The target is the proteolytic subunit of a bacterial ATP-dependent Clp protease.

Target sequence: MIIAQILFLQSEDPEKDINVYINTPGGSVTSGLAIYDTMQFVKPDIATYCVGQAASMGALLLAAGSKGKRFALPHARIMIHQPWGGVQGAAEDIHIQAREILRLRDKINELIAKHTNQPLEKVRKDTDRDYFMNAEEAKEYGVIDTVIYPKEEQK

Starting nanobody, numbered sequentially along the chain: EVQLVESGGGVVQPGGSLRLSCAASGFSISNADLYWYRQAAGIERELIASINLLGVTDYVDSVKGRFTISRDNSENTMYLQMNSLRAEDTGLYYCTAHLPSPFGEIWLGGDTYWGQGTLVTVSS

The predicted pose of the binder on its target:
Amino acid sequence: MIIAQILFLQSEDPEKDINVYINTPGGSVTSGLAIYDTMQFVKPDIATYCVGQAASMGALLLAAGSKGKRFALPHARIMIHQPWGGVQGAAEDIHIQAREILRLRDKINELIAKHTNQPLEKVRKDTDRDYFMNAEEAKEYGVIDTVIYPKEEQK
Amino acid sequence: EVQLVESGGGVVQPGGSLRLSCAASGFSISNADLYWYRQAAGIERELIASINLLGVTDYVDSVKGRFTISRDNSENTMYLQMNSLRAEDTGLYYCTAHLPSPFGEIWLGGDTYWGQGTLVTVSS
Repeated sequence: MIIAQILFLQSEDPEKDINVYINTPGGSVTSGLAIYDTMQFVKPDIATYCVGQAASMGALLLAAGSKGKRFALPHARIMIHQPWGGVQGAAEDIHIQAREILRLRDKINELIAKHTNQPLEKVRKDTDRDYFMNAEEAKEYGVIDTVIYPKEEQK
Repeated sequence: EVQLVESGGGVVQPGGSLRLSCAASGFSISNADLYWYRQAAGIERELIASINLLGVTDYVDSVKGRFTISRDNSENTMYLQMNSLRAEDTGLYYCTAHLPSPFGEIWLGGDTYWGQGTLVTVSS
């Protein structure tokens, strides 16, 4: 479990940066937020690396790396969007579940805005639909700090 | 079986150079975050240099500009080039590897492996 591994790495050496490599199309919002909270809780800096793609909650985790330590490889694809889902049941149960999804959407947009230093209203607009970025665009948006180029390509 | 074997230690005069090697078997270093530690007598083991699986390097201030960590994935070997050696660089040098474990599409942590150490003595 990712959370347990982050806590173990802290206990092994609390002064050593924790490297987190991300290649994900996204995942569960609640699981993503639990990882996010653990990343913010631990003492070591978290260095995040996007290798391939960081979509949805993966993009949040990428942006939530320690300041100055958020990276992507040159051909990475980063995507932000609002959470989505469906519900079934009696009308009142549907209403309860829909309210929860909207609450999570608002929370995720706040966190994205926080870590990218973008205005919340801009993030709300951008995440209303799938918003794709390449590595350099993600840097400009504030999701990452540095694009890592291989030494052979750094001429 | 996973093994890390250090070599290249020895006795050298101040201002001299040594190159340490850390040969890995049982796994590919291309999948690992790699580290050098040193331990002088009566002192806690200290992390001195790292190179992650993407080739990003970092150094403790006391060795910056003098030591260079590198990896050769085809030889499955990590190196530490130590230049301008000082008496305070004397100690037992260990290599370590962290093999990040996948948790779905996210990788971090994993098993930690240590070498046996190689002794570096800097004396006139």

All structures and effects described here are a model's predictions and have not been checked by experiment.

The first mutant, N52P, changed a residue in the binder's CDR2 loop that hydrogen-bonded to the target's Tyr49. Computed binding stayed about the same, and the mutation was not kept. Proline only grazed the target's Asn19, Tyr21 and Tyr49, but new contacts elsewhere, from binder Tyr35 to target Asn19 and binder Val56 to target Phe71, may have offset the lost bond.

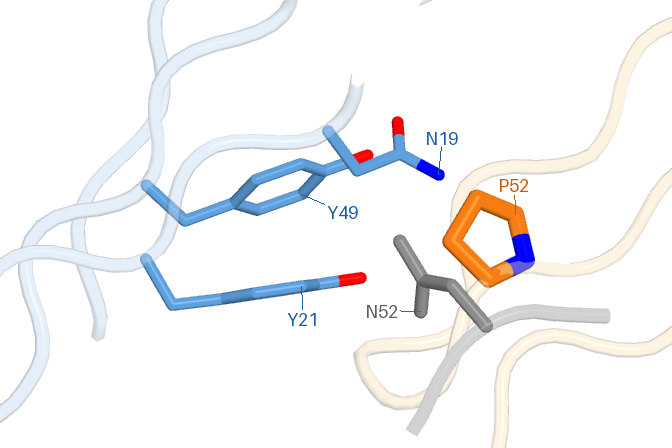
N52P beside the target's Asn19, Tyr21 and Tyr49, with the old side chain in gray, the new one in orange and target residues in blue. These views use one predicted model apiece and draw its polar contacts as dashes; only those that persist from model to model count as bonds in the text.

E105A trimmed a CDR3 glutamate that lay against the target's Asn23, Thr24 and Pro25 and shared a backbone hydrogen bond with Asn23. The predicted effect was neutral, so the starting design stayed. Alanine kept the backbone bond and the Thr24 contact, suggesting that the long side chain had added little.

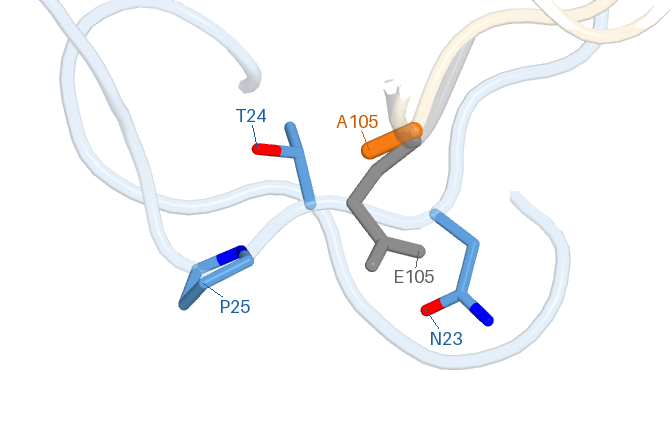
E105A with the target's Asn23, Thr24 and Pro25.

G109Y replaced a CDR3 glycine that just brushed the target's Gln5 and Leu9. Predicted affinity decreased sharply. The model could not place this mutant reliably, so no contacts explain the result, though the loop may need glycine's small size or flexibility.

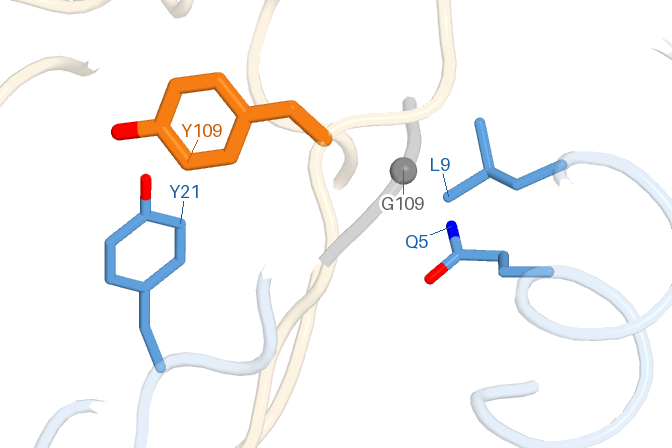
G109Y near the target's Gln5, Leu9 and Tyr21.

In CDR1, D33G removed a side chain that hydrogen-bonded to the target's Asn19 and Tyr21 and rested against that tyrosine. The mutant came out far behind in the prediction. No dependable binding arrangement emerged, plausibly because glycine cannot supply either side-chain bond.

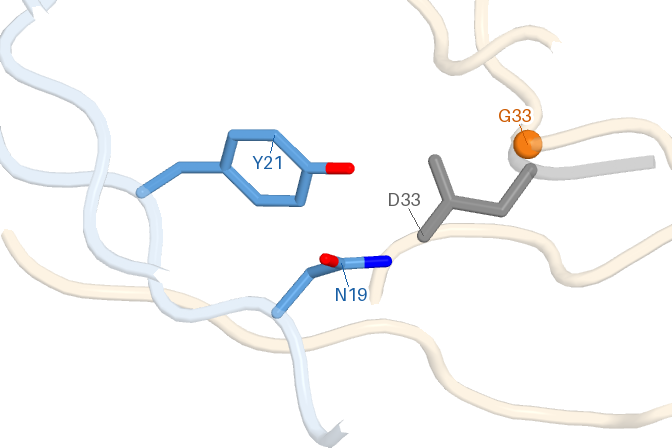
D33G with the target's Asn19 and Tyr21.

E105D shortened the binder's glutamate beside target Asn23, Thr24 and Pro25 by one carbon. Computed binding went up substantially, making this the best design so far and the new base for mutation. Aspartate retained the backbone bond to Asn23 and the packing against Thr24, and added a hydrogen bond to Thr24. Since the charge was unchanged, the likely advantage was geometry, with the shorter side chain holding its carboxylate at a suitable distance from the threonine.

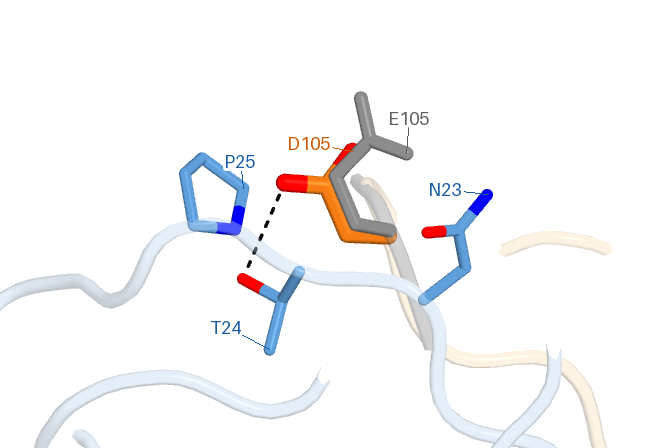
E105D alongside the target's Asn23, Thr24 and Pro25.

W107Y altered a CDR3 tryptophan that leaned on the target's Tyr21 and hydrogen-bonded to it backbone to backbone. The mutation was predicted to impair binding. Tyrosine preserved both interactions, and the binder's Thr112 picked up a hydrogen bond to target Glu12, so the contacts do not account for the decline.

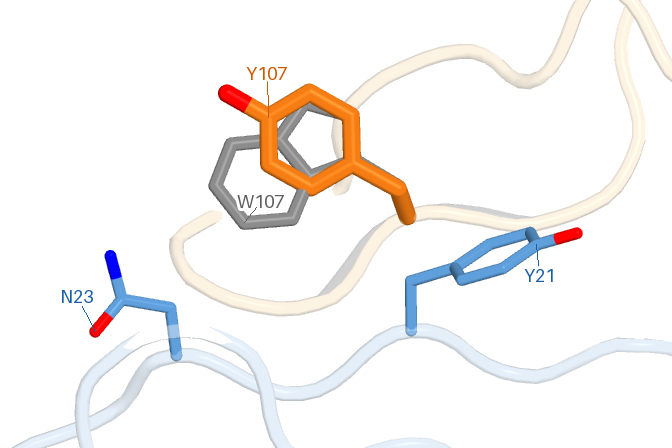
W107Y with the target's Tyr21 and Asn23.

W107F put phenylalanine in place of the same tryptophan against target Tyr21. The predicted effect was strongly negative. Both interactions with Tyr21 again survived, while binder Thr112 bonded to target Glu12 and binder Leu54 reached target Val51. Tryptophan's larger ring system may support the loop's shape in a way these contacts do not reveal.

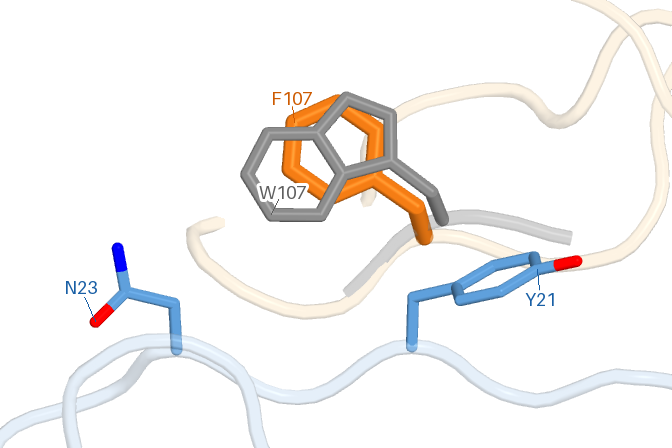
W107F beside the target's Tyr21 and Asn23.

D33H exchanged the binder's aspartate, the hydrogen-bond partner of target Asn19 and Tyr21, for histidine. Computed binding dropped steeply, and the model found no convincing pose. Histidine can form hydrogen bonds, but its bulkier, usually neutral ring probably cannot stand in for a compact carboxylate.

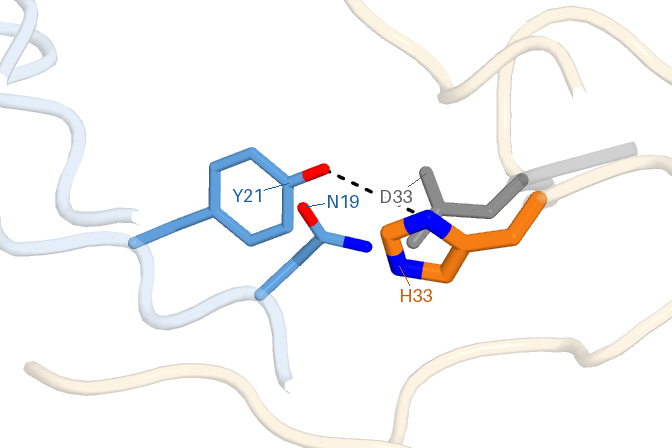
D33H near the target's Asn19 and Tyr21.

With W107V, the tryptophan lying on target Tyr21 gave way to a small, branched residue. Predicted affinity decreased greatly, and the binder's position became uncertain. Valine offers far less surface than tryptophan, which fits the idea that the loop relies on a large ring here.

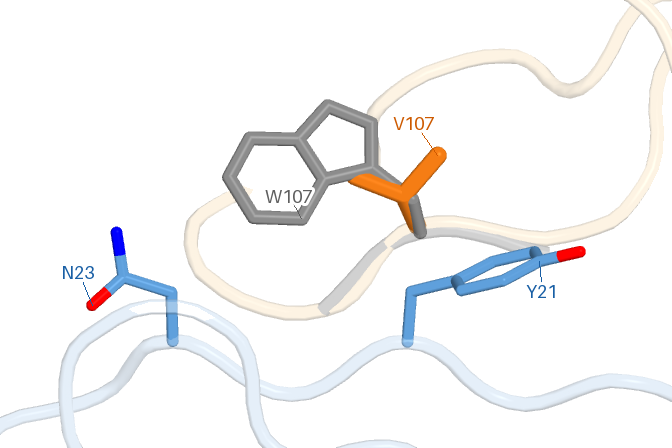
W107V alongside the target's Tyr21 and Asn23.

D105Y replaced the newly adopted aspartate, which bonded to the target's Thr24 and to the backbone of Asn23. This mutant came out behind the best design so far in the prediction. Tyrosine reached the target's Thr24, Gly26, Gly27, Gly32, Met57 and Leu61 and hydrogen-bonded to the backbones of Gly27 and Ser28. However, the bonds to Asn23 and Thr24 were gone, and the wider footprint apparently did not make up for them.

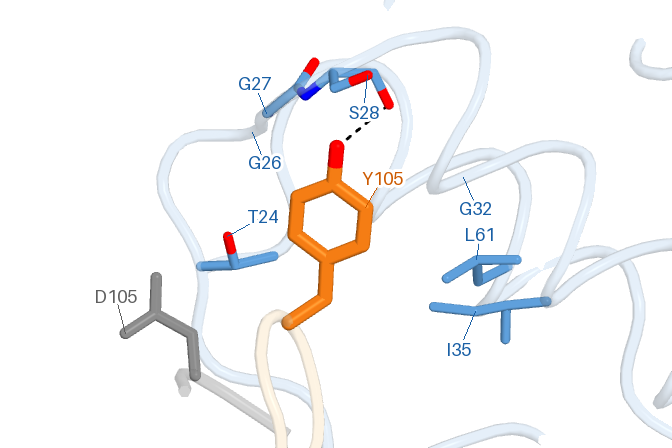
D105Y among the target's Thr24, Gly26, Gly27, Ser28, Gly32, Ile35 and Leu61.

F103L changed the CDR3 phenylalanine nestled against Met1, Ile2 and Gln5 at the start of the target chain. Computed binding went down. Leucine touched the same residues, so the cause is unclear, although a broad, flat ring may cover this largely nonpolar patch better.

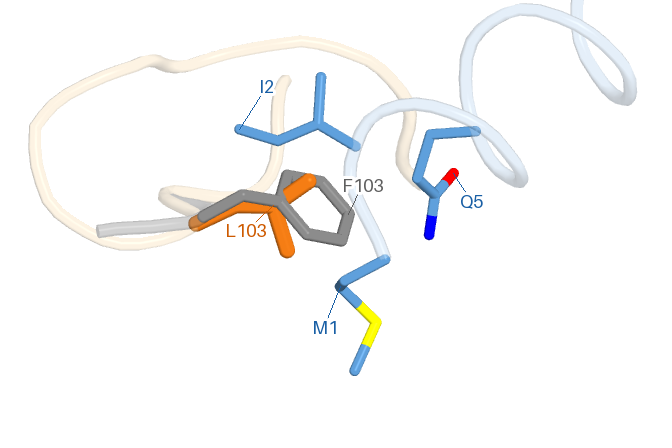
F103L with the target's Met1, Ile2 and Gln5.

D33F placed phenylalanine where the binder's aspartate bonded to target Asn19 and Tyr21. It was predicted to impair binding severely. The model gave no trustworthy complex, but a nonpolar ring would be expected to leave both polar partners unsatisfied and might also crowd them.

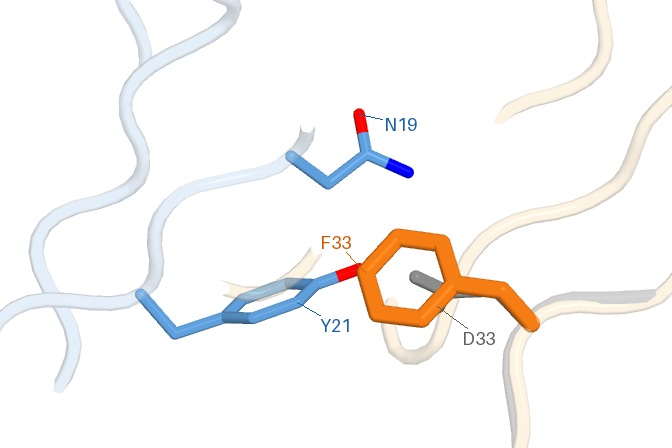
D33F laid onto the earlier design's pose, with the target's Asn19 and Tyr21.

Back in CDR2, N52H swapped the asparagine bonded to target Tyr49 for histidine. The predicted effect was large and negative. With no reliable placement to inspect, one can only infer that the ring was too bulky for a position that had tolerated proline.

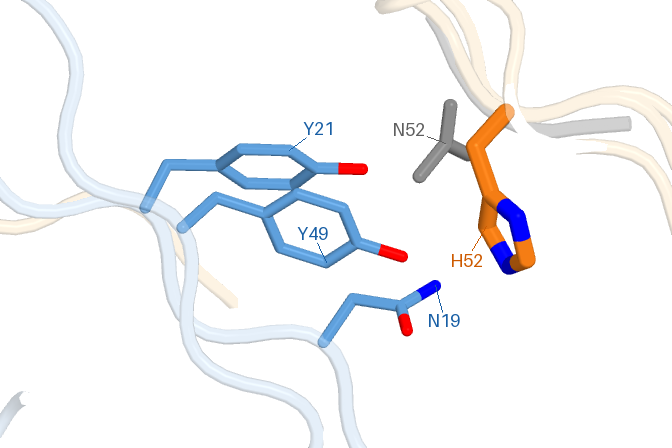
N52H near the target's Asn19, Tyr21 and Tyr49.

N52S substituted serine for that same partner of target Tyr49. Predicted affinity increased, and the mutation joined E105D in the best design so far. Serine kept the hydrogen bond and also packed against Tyr49, while the binder's Asp33 settled against target Asn19. A smaller polar side chain probably let the two surfaces fit more closely.

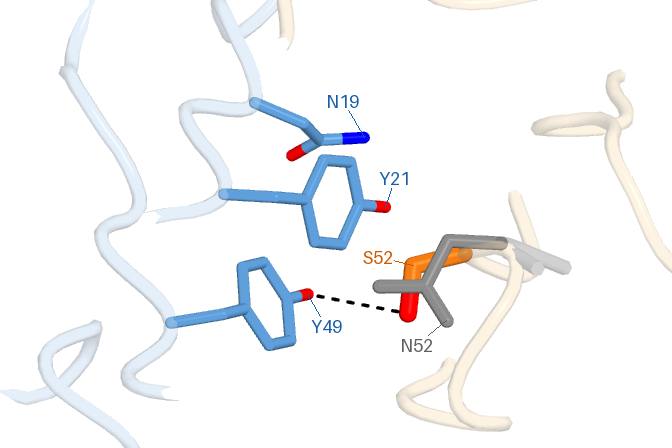
N52S with the target's Asn19, Tyr21 and Tyr49.

V56F enlarged a CDR2 valine that now sat against the target's Tyr49, Phe71 and Ile148. In the prediction, the mutant fell behind. Phenylalanine touched only Phe71, and binder Ser52 lost its packing against Tyr49. The ring seems to have fitted poorly, a cost that a new salt bridge between binder Asp58 and target Lys69 did not repay.

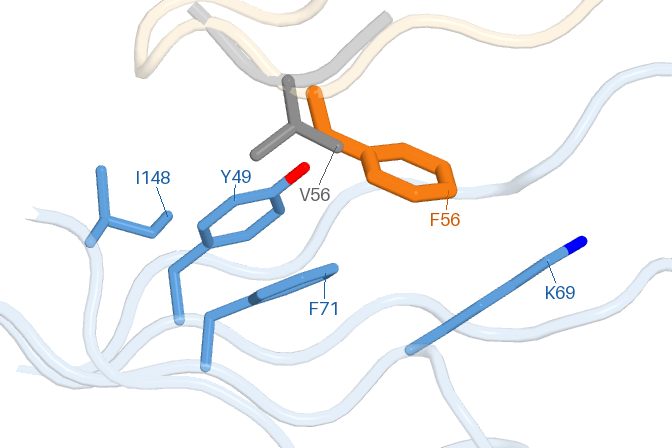
V56F among the target's Tyr49, Lys69, Phe71 and Ile148.

H98Q changed a CDR3 histidine that made only glancing contact with the target's Leu9, Glu12 and Lys16. The mutation was predicted to improve binding and was kept. Glutamine formed a hydrogen bond to Lys16, likely because its flexible side chain could turn an amide oxygen toward the lysine. The binder's Trp107 no longer packed against target Tyr21, though their backbone bond remained.

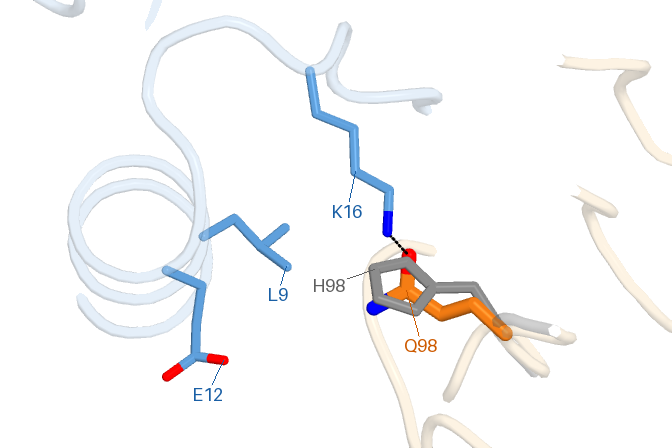
H98Q beside the target's Leu9, Glu12 and Lys16.

The best design overall was N52S/H98Q/D105 in residue terms, written N52S/H98Q/E105D relative to the start. It came out far ahead of the starting nanobody in the prediction, with a confidently modelled interface.

Final sequence: EVQLVESGGGVVQPGGSLRLSCAASGFSISNADLYWYRQAAGIERELIASISLLGVTDYVDSVKGRFTISRDNSENTMYLQMNSLRAEDTGLYYCTAQLPSPFGDIWLGGDTYWGQGTLVTVSS

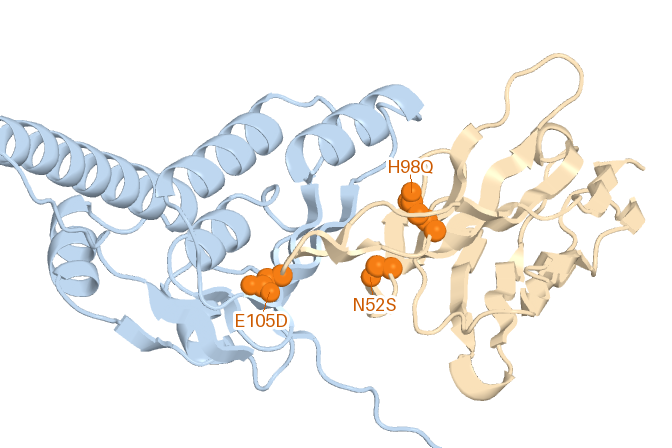
The whole final complex, with the target in pale blue, the binder in pale orange and the side chains changed by N52S/H98Q/E105D as orange spheres.

Against this target, the predictions favor a binder that grips the strand running from Asn19 to Thr24 with well-placed hydrogen bonds. The binder's Asp33 engages target Asn19 and Tyr21, the backbones of binder residues 105 and 107 pair with target Asn23 and Tyr21, and aspartate at 105 adds a bond to Thr24. Nearby, the model prefers a small serine at binder position 52 for target Tyr49 and glutamine at 98 for target Lys16.

Nonpolar side chains surround this polar core. The binder's Phe103, Ile106 and Leu108 cover the target helix around Ile2, while its Leu54 and Val56 meet the surface around target Tyr49 and Ile148. Phenylalanine is favored at 103, valine at 56 and tryptophan at 107. The predictions argue against replacing the binder's Asp33, shrinking its Phe103 or Trp107, or putting aromatic rings at its positions 52, 56, 105 and 109.